# Shaping a small binder for an IclR effector domain

How can a small protein grip a site that offers both exposed backbone and greasy side chains? On this IclR-ED domain-containing protein from Enterobacteriaceae, a strand edge runs between helices bearing hydrophobic patches, with charged residues around the rim. A partner must replace the hydrogen bonds that water makes there while fitting the nonpolar surface.

Target sequence: MHCTSLGRMLLTDVSRSEFEQLFPDERLPGNAPGQLYDREALWQMVQQDKARGYVIGESFYRHGISSIVYPVFNRSGRVAAVVSILVPSDEIPQSDRERLQNDVSMAADKISGFLGYLSQAS

Starting binder, 64 residues: MLSELARFARRRGLDAELELVRRRNGREYRLTLHFTRELWRELSRNGDLEDEIAREMRRAFRNL

The predicted pose of the binder on its target:
């Protein structure tokens, strides 16, 4: 399920204060039953995603499917939409994956431009 | 942690989506644009903007 990748991307747009309101406990349920996860590790992951500018996640419920998520920014630099592509992660050549990623990133950038966003990567 | 992230994504109110599906070489690809509530309201007032976004999504998907 790619909802976790969408959630990770959307979290890149929240302040630390809002993050603490969303996750008030210092320990979160982990990936395994009964396992607890440090909220600060989630925050660090979100900051890494924000710096990288995209999220790649594996589908929780469908083996061999990856999600690749790019943000669409509005004029204010806030996340106004997310573009995602679901791809077979184990069955395509690396060069094809890189091409897919580049094409999706370009689409996200062009749509951000339609919304008035000025890219900082220029 | 996965259920909390999914819950957050639902609460954020991604209200609308455009989705394109293609089979290529026996593989299925899905390209989806999920709008925040704020953008969805703007698109409801500006059909030309919605059309431009949809056109770009279709063009990008053709190249995949």
């Amino acid at each position: 399920m790619h909802c976790t990748s969408l959630g990770r991307m959307l979290l890149t747009d929240v302040s630390r204060s809002e993050f603490e309101q969303l996750f008030p406990d210092e320990r979160l349920p982990g990936n395994a039953p009964g396992q607890l996860y440090d909220r600060e590790a989630l925050w660090q992951m979100v900051q890494q995603d924000k710096a990288r500018g995209y999220v790649i996640g594996e589908s929780f419920y469908r083996h061999g499917i990856s999600s690749i998520v790019y943000p669409v920014f509005n004029r204010s630099g806030r996340v106004a939409a997310v573009v995602s592509i679901l791809v077979p992660s184990d069955e395509i050549p690396q060069s094809d994956r890189e091409r897919l990623q580049n094409d999706v990133s370009m689409a996200a950038d062009k749509i951000s431009g339609f919304l008035g966003y000025l890219s900082q990567a220029s | 942690m996965l259920s909390e992230l999914a819950r957050f994504a639902r609460r954020r109110g991604l209200d609308a989506e455009l989705e394109l599906v293609r089979r290529r070489n026996g593989r299925e690809y899905r390209l989806t644009l999920h709008f925040t509530r704020e953008l969805w309201r703007e698109l409801s007032r500006n059909g030309d903007l919605e059309d431009e976004i949809a056109r770009e999504m279709r063009r990008a998907f053709r190249n995949l």

All structures and outcomes here are computed from modeled complexes, not measured. The starting binder pairs its second strand with target A80 through L86. Its first helix lies against target L10, L11 and L22, and its third against target I111 and F114. Each step mutates the working design, the best so far.

## R30->E/L64->F

How does R30->E/L64->F affect this binder? It probably matches the working design. Binder position 30 keeps its backbone hydrogen bond and contact with target L86 despite the charge reversal, suggesting that charge matters little there. At the binder's C-terminus, F64 reaches beyond target L100 to I85 and V104, without net benefit. Neither mutation is kept.

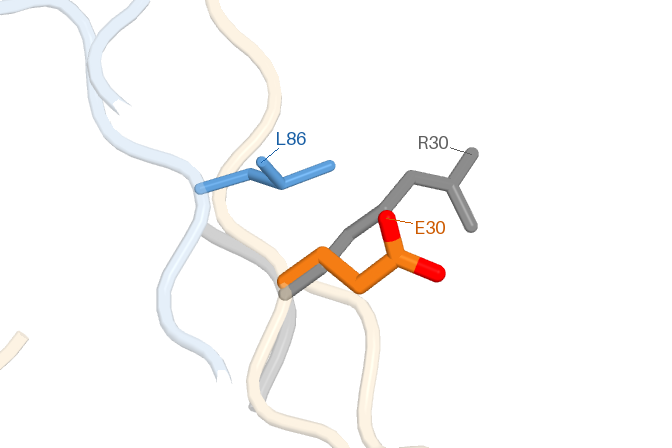
Binder R30->E beside target L86, with the old side chain gray, the new one orange and target residues blue. The close-ups each come from a single predicted structure, whose polar contacts are dashed; the text goes by what most predictions agree on, which may be fewer bonds.

## R27->K/L33->K

Does R27->K/L33->K make the association less stable? Yes, it is predicted to be far less stable, and the binder can no longer be placed reliably. Binder R27 had rested against target P88 and E91, and binder L33 against target A81 and V83. Burying a charge in that second, nonpolar patch is the likelier problem, although the mutations are not separated. Both are dropped.

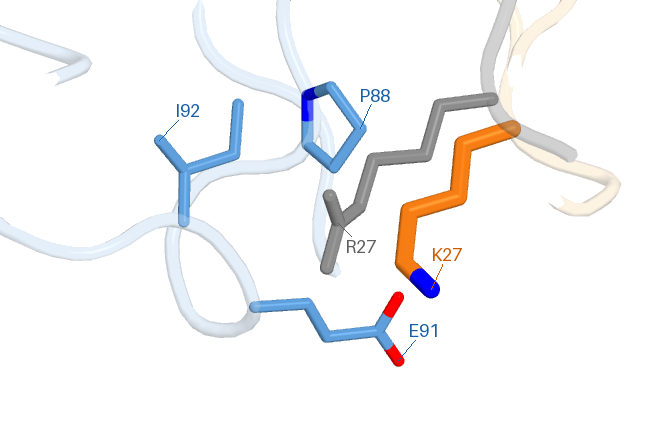
Binder R27->K with target P88, E91 and I92.

## L2->I

What happens to predicted affinity with L2->I? It holds steady. The leucine, in the binder's opening loop, contacts target T4, whereas isoleucine only grazes target T4 and N31. That contact seems to contribute little, and the leucine stays.

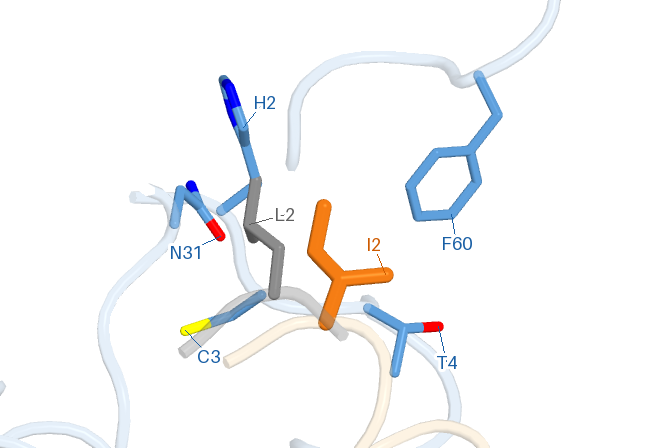
Binder L2->I near target H2, C3, T4 and N31.

## F8->S/E56->D

Is binding preserved, improved or reduced after F8->S/E56->D? The prediction is sharply reduced binding, with no dependable arrangement of the complex. Binder F8 had covered target G7, L10, L11 and L22, a surface serine is too small to fill. Binder E56 had stretched along target K110, I111 and F114, and aspartate has less reach. Either loss could be responsible, and both mutations are discarded.

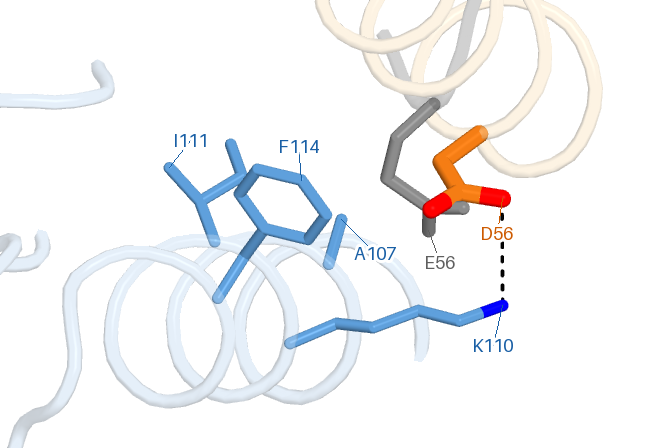
Binder E56->D with target A107, K110, I111 and F114.

## E56->Q/L64->F

Is the E56->Q/L64->F variant a tighter or a looser binder? Neither, as modeled affinity is about level. Binder Q56 keeps glutamate's length and its contacts with target K110 and I111, trading F114 for A107, so a negative charge appears dispensable. Binder F64 now meets target I92, D96 and L100. The working design is unchanged.

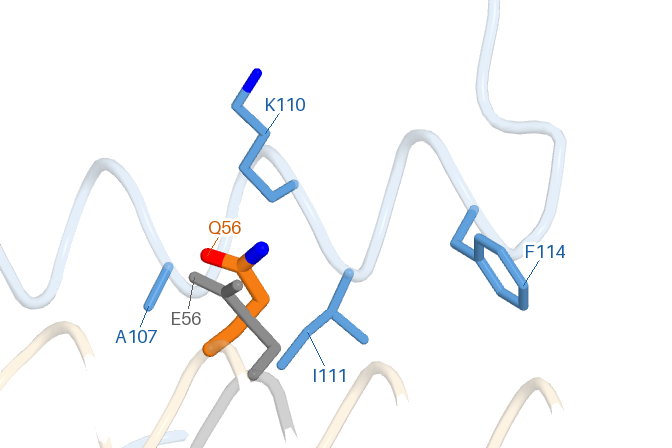
Binder E56->Q with target A107, K110, I111 and F114.

## L14->Y

How does L14->Y compare with the working design? It probably performs about as well. In the loop after the binder's first helix, tyrosine retains leucine's contacts with target L6 and L10, reaches target A80 and A81, and hydrogen-bonds to the backbone of target V79 and A80. Binder L33, T36 and L39 each lose an interaction with those alanines, so gains and losses may cancel. Leucine remains.

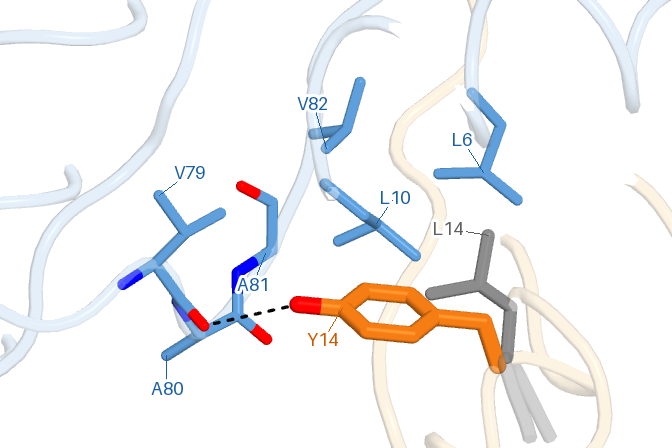
Binder L14->Y with target L6, L10 and V79 through V82.

## L64->E

Does L64->E destabilize the complex? Yes, computed stability falls. The binder's terminal leucine had leaned on target L100, but glutamate finds no lasting partner, and binder L49 also loses target F114. A carboxylate presumably favors water over this hydrophobic patch. The mutation is rejected.

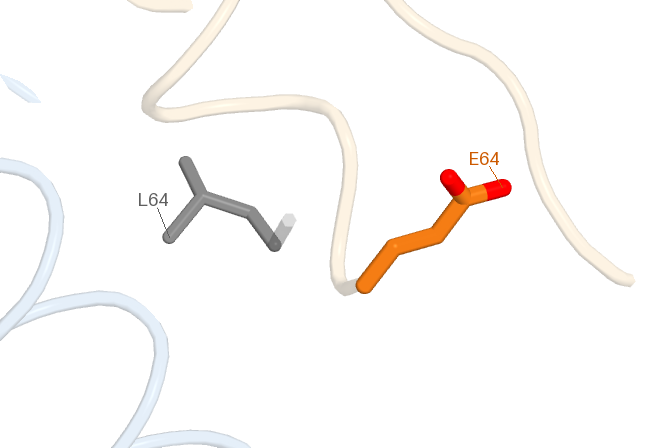
Binder L64->E, with the old binder overlaid on the new pose and no target residue near enough to draw.

## L14->K/L33->V

How does predicted affinity respond to L14->K/L33->V? It stays about the same. Binder K14 gives up target L6 and L10, and the smaller binder V33 keeps target V83 but loses A81. These losses do not explain the level result, though valine's preference for strands may compensate. Neither mutation is adopted.

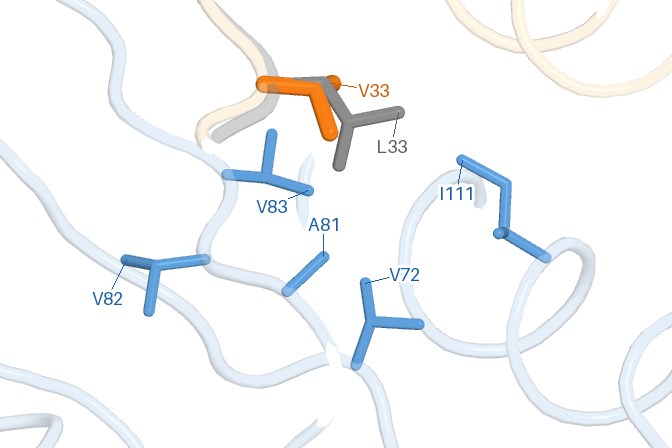
Binder L33->V with target V72, A81, V83 and I111.

## A9->S/L31->F

Does A9->S/L31->F preserve, improve or reduce binding? Modeled binding is preserved. Binder position 9 only skims target C3, L6, G7 and L10 as either residue. On the binder's pairing strand, F31 adds target V83 and V104 to leucine's contact with I85, while binder R30 and H34 lose side-chain contacts with the target strand. The ring apparently fits without net gain, so the working design stands.

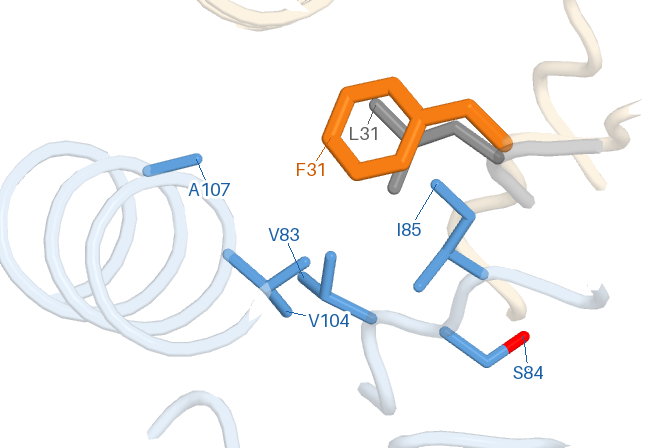
Binder L31->F with target V83, I85, V104 and A107.

## L33->I/L64->I

Does L33->I/L64->I bind more tightly or more loosely? More tightly, by prediction. The partners are unchanged: target A81 and V83 for binder I33, and target L100 for binder I64. Elsewhere, binder M57 gains target V83 and binder N63 hydrogen-bonds to target D103, while binder Y29 loses target V87. Isoleucine's branching may steady the strand while retaining leucine's bulk, but neither mutation can be credited alone. Both enter the working design.

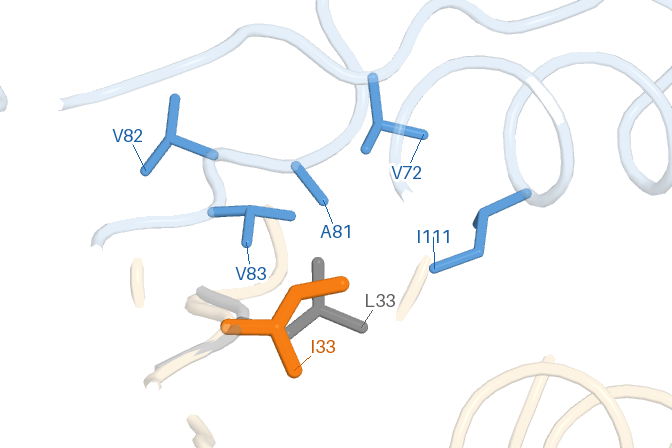
Binder L33->I with target V72, A81, V83 and I111.

## I33->Y/E56->V

How does I33->Y/E56->V fare against the working design? It probably underperforms by a wide margin. Binder Y33 keeps target A81 but exchanges V83 for I111. Binder V56 retains glutamate's partners and adds target A107, so lost contacts explain little. Tyrosine may crowd a space suited to aliphatic residues, or valine may weaken the binder's third helix. Both are dropped.

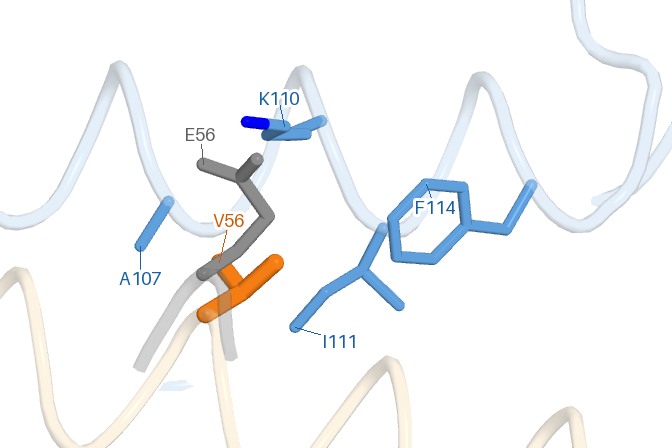
Binder E56->V with target A107, K110, I111 and F114.

## M1->S/R27->L

Does M1->S/R27->L make the association less stable? No, expected stability is about the same. Binder M1 only brushes target G30 and N31, and serine only brushes target P29. Binder L27 still lies against target P88 and E91 but cannot form arginine's salt bridge with E91. That exposed ion pair seems to add little. Neither mutation is retained.

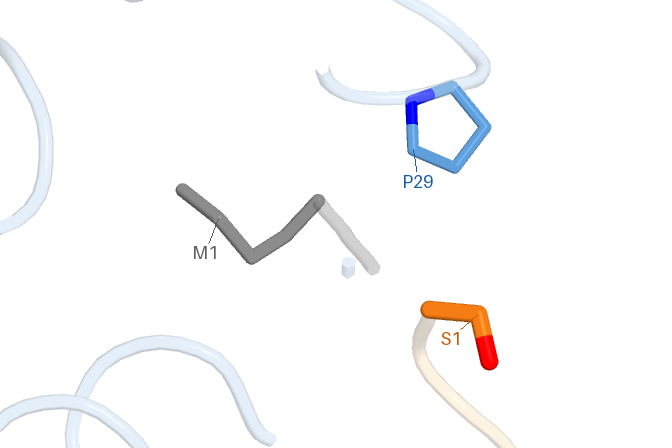
Binder M1->S near target P29, with the old binder overlaid on the new pose.

## L5->P/F8->Y

What does L5->P/F8->Y do to predicted affinity? It rises. Binder P5 adds target G7 and R8 to leucine's contacts with T4 and L11, while binder Y8 covers target L10, L11 and L22 as phenylalanine did. Binder L2 gains target Y37 and M45, and binder E4 gains target P29. Proline suits a helix's first turn and may seat this end better, though its share cannot be separated from tyrosine's. Both are carried forward.

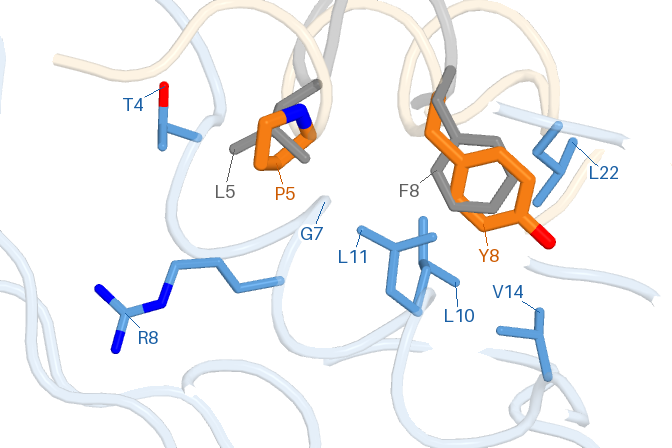
Binder L5->P/F8->Y with target T4, G7, R8, L10, L11 and L22.

## Y8->W/R59->Y

Is binding preserved, improved or reduced by Y8->W/R59->Y? The computed result is a reduction. Binder W8 adds target V14 to tyrosine's partners. Binder Y59 removes a positive charge near target K110 but makes no persistent contact. Binder L2 and E4 lose their newly gained contacts, suggesting that the larger ring displaces the binder's N-terminal end, although position 59 may also contribute. Neither is kept.

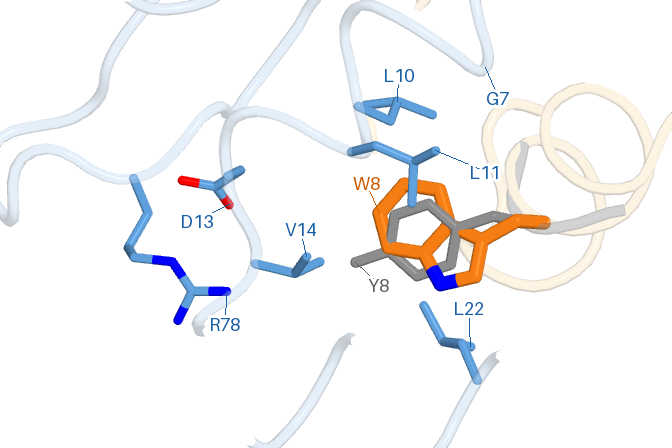
Binder Y8->W with target L10, L11, V14 and L22.

## R12->Q/L49->I

Is R12->Q/L49->I a tighter or a looser binder? It is predicted to be looser. Binder Q12 still touches target L10 and avoids arginine's repulsion with target R78, but loses the hydrogen bond to the backbone of target V79. In the binder's third helix, L49 had nestled against target F114 and L115, whereas isoleucine hardly reaches L115. Either loss could account for the decline, and both original residues stay.

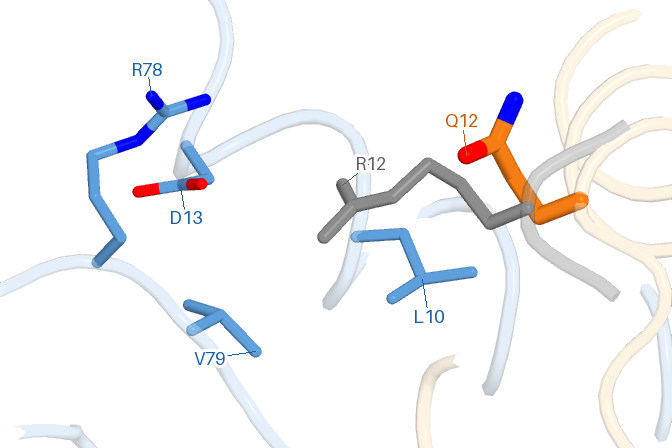
Binder R12->Q with target L10, D13, R78 and V79.

## E4->P

How does E4->P affect the binder? It probably outperforms the working design. Proline keeps glutamate's contacts with target F23, L28 and Y37, giving up target P29 and a hydrogen bond to Y37. Binder M1 picks up target P29, binder S3 hydrogen-bonds to target T4, and binder Y8 reaches target V14, while binder L2 loses target Y37 and M45. A rigid, nonpolar ring plausibly suits both this greasy patch and the start of a helix. The mutation joins the working design.

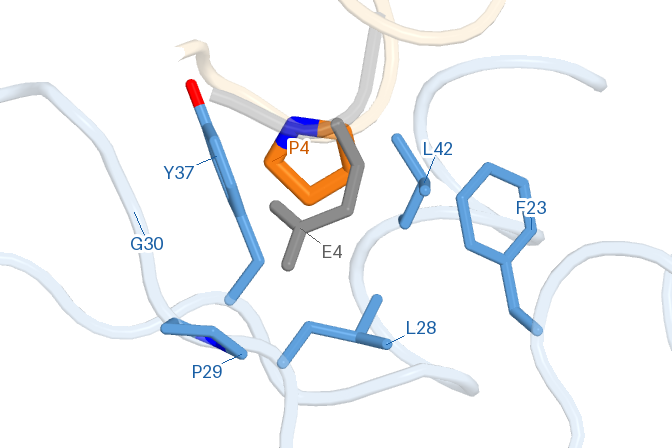
Binder E4->P with target F23, L28, P29, Y37 and L42.

## R30->P

Does R30->P destabilize the association? Yes, predicted stability drops steeply. Binder P30 still touches target L86 and keeps a backbone hydrogen bond to it. However, binder R27 loses target P88 and E91, and new salt bridges elsewhere do not compensate. Since glutamate was tolerated here, the likely cause is proline's backbone, which lacks an amide hydrogen and fits strands poorly. Arginine stays.

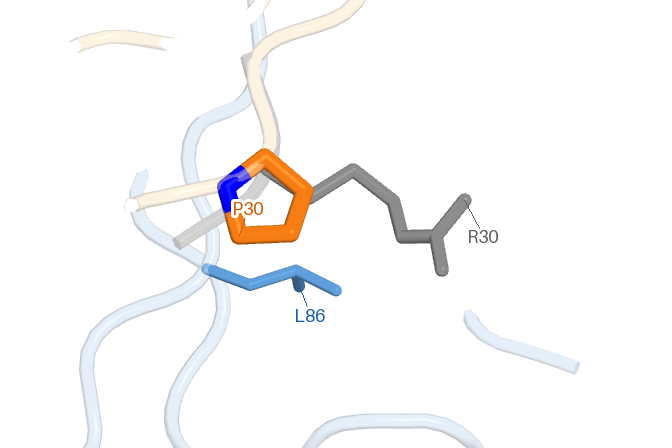
Binder R30->P beside target L86.

## R27->L/H34->Y

How does predicted affinity change with R27->L/H34->Y? It holds steady. Binder L27 again contacts target P88 and E91 without arginine's polar bonds to E91. Binder Y34, like histidine, lies against target L6 and V82 and pairs with the V82 backbone. Either ring seems adequate, and neither mutation is adopted.

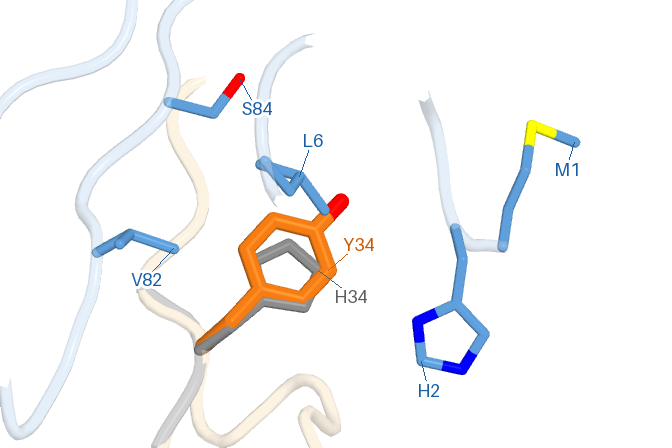
Binder H34->Y with target H2, L6, V82 and S84.

## What this target wants

The best design carries E4->P/L5->P/F8->Y/L33->I/L64->I. It is predicted to bind far better than the starting binder, with a confidently modeled interface.

Final binder: MLSPPARYARRRGLDAELELVRRRNGREYRLTIHFTRELWRELSRNGDLEDEIAREMRRAFRNI

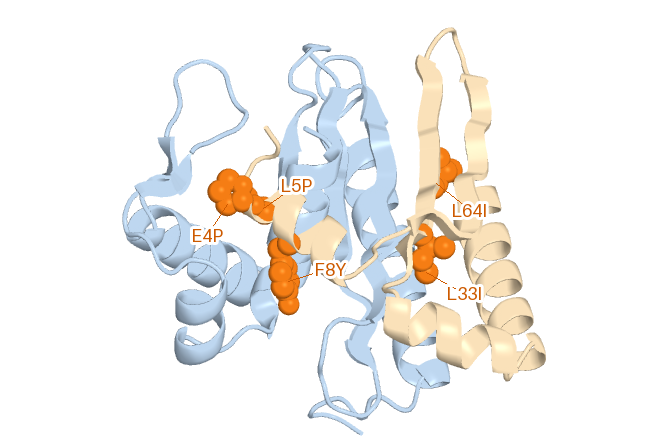
The final complex, with the target pale blue, the binder pale orange and side chains that differ from the start as orange spheres.

The predictions favor an intact strand through binder positions 30 to 36, hydrogen-bonded to target L86, S84, V82 and A80. Binder position 33 appears to need a medium aliphatic side chain against target A81 and V83, while binder positions 14, 27, 31 and 34 tolerate some variety.

In the binder's first helix, the models favor prolines at 4 and 5, facing the target surface around F23, Y37 and L11. They also favor a single aromatic ring at binder position 8, over target L10 and L22, and retaining binder R12 beside the target V79 backbone.

Across the strand, the favored designs keep binder L49 against target F114 and L115, glutamate or glutamine at binder position 56 along target K110 and I111, and a hydrophobic C-terminal residue on target L100.

The clearest things to avoid are proline at binder position 30 and glutamate at 64. Lysine or tyrosine at binder position 33, serine or tryptophan at 8, and aspartate or valine at 56 are also suspect, though each appears only alongside another mutation. Throughout, the predictions favor side chains that suit both the local backbone and the target surface over those that merely add contacts.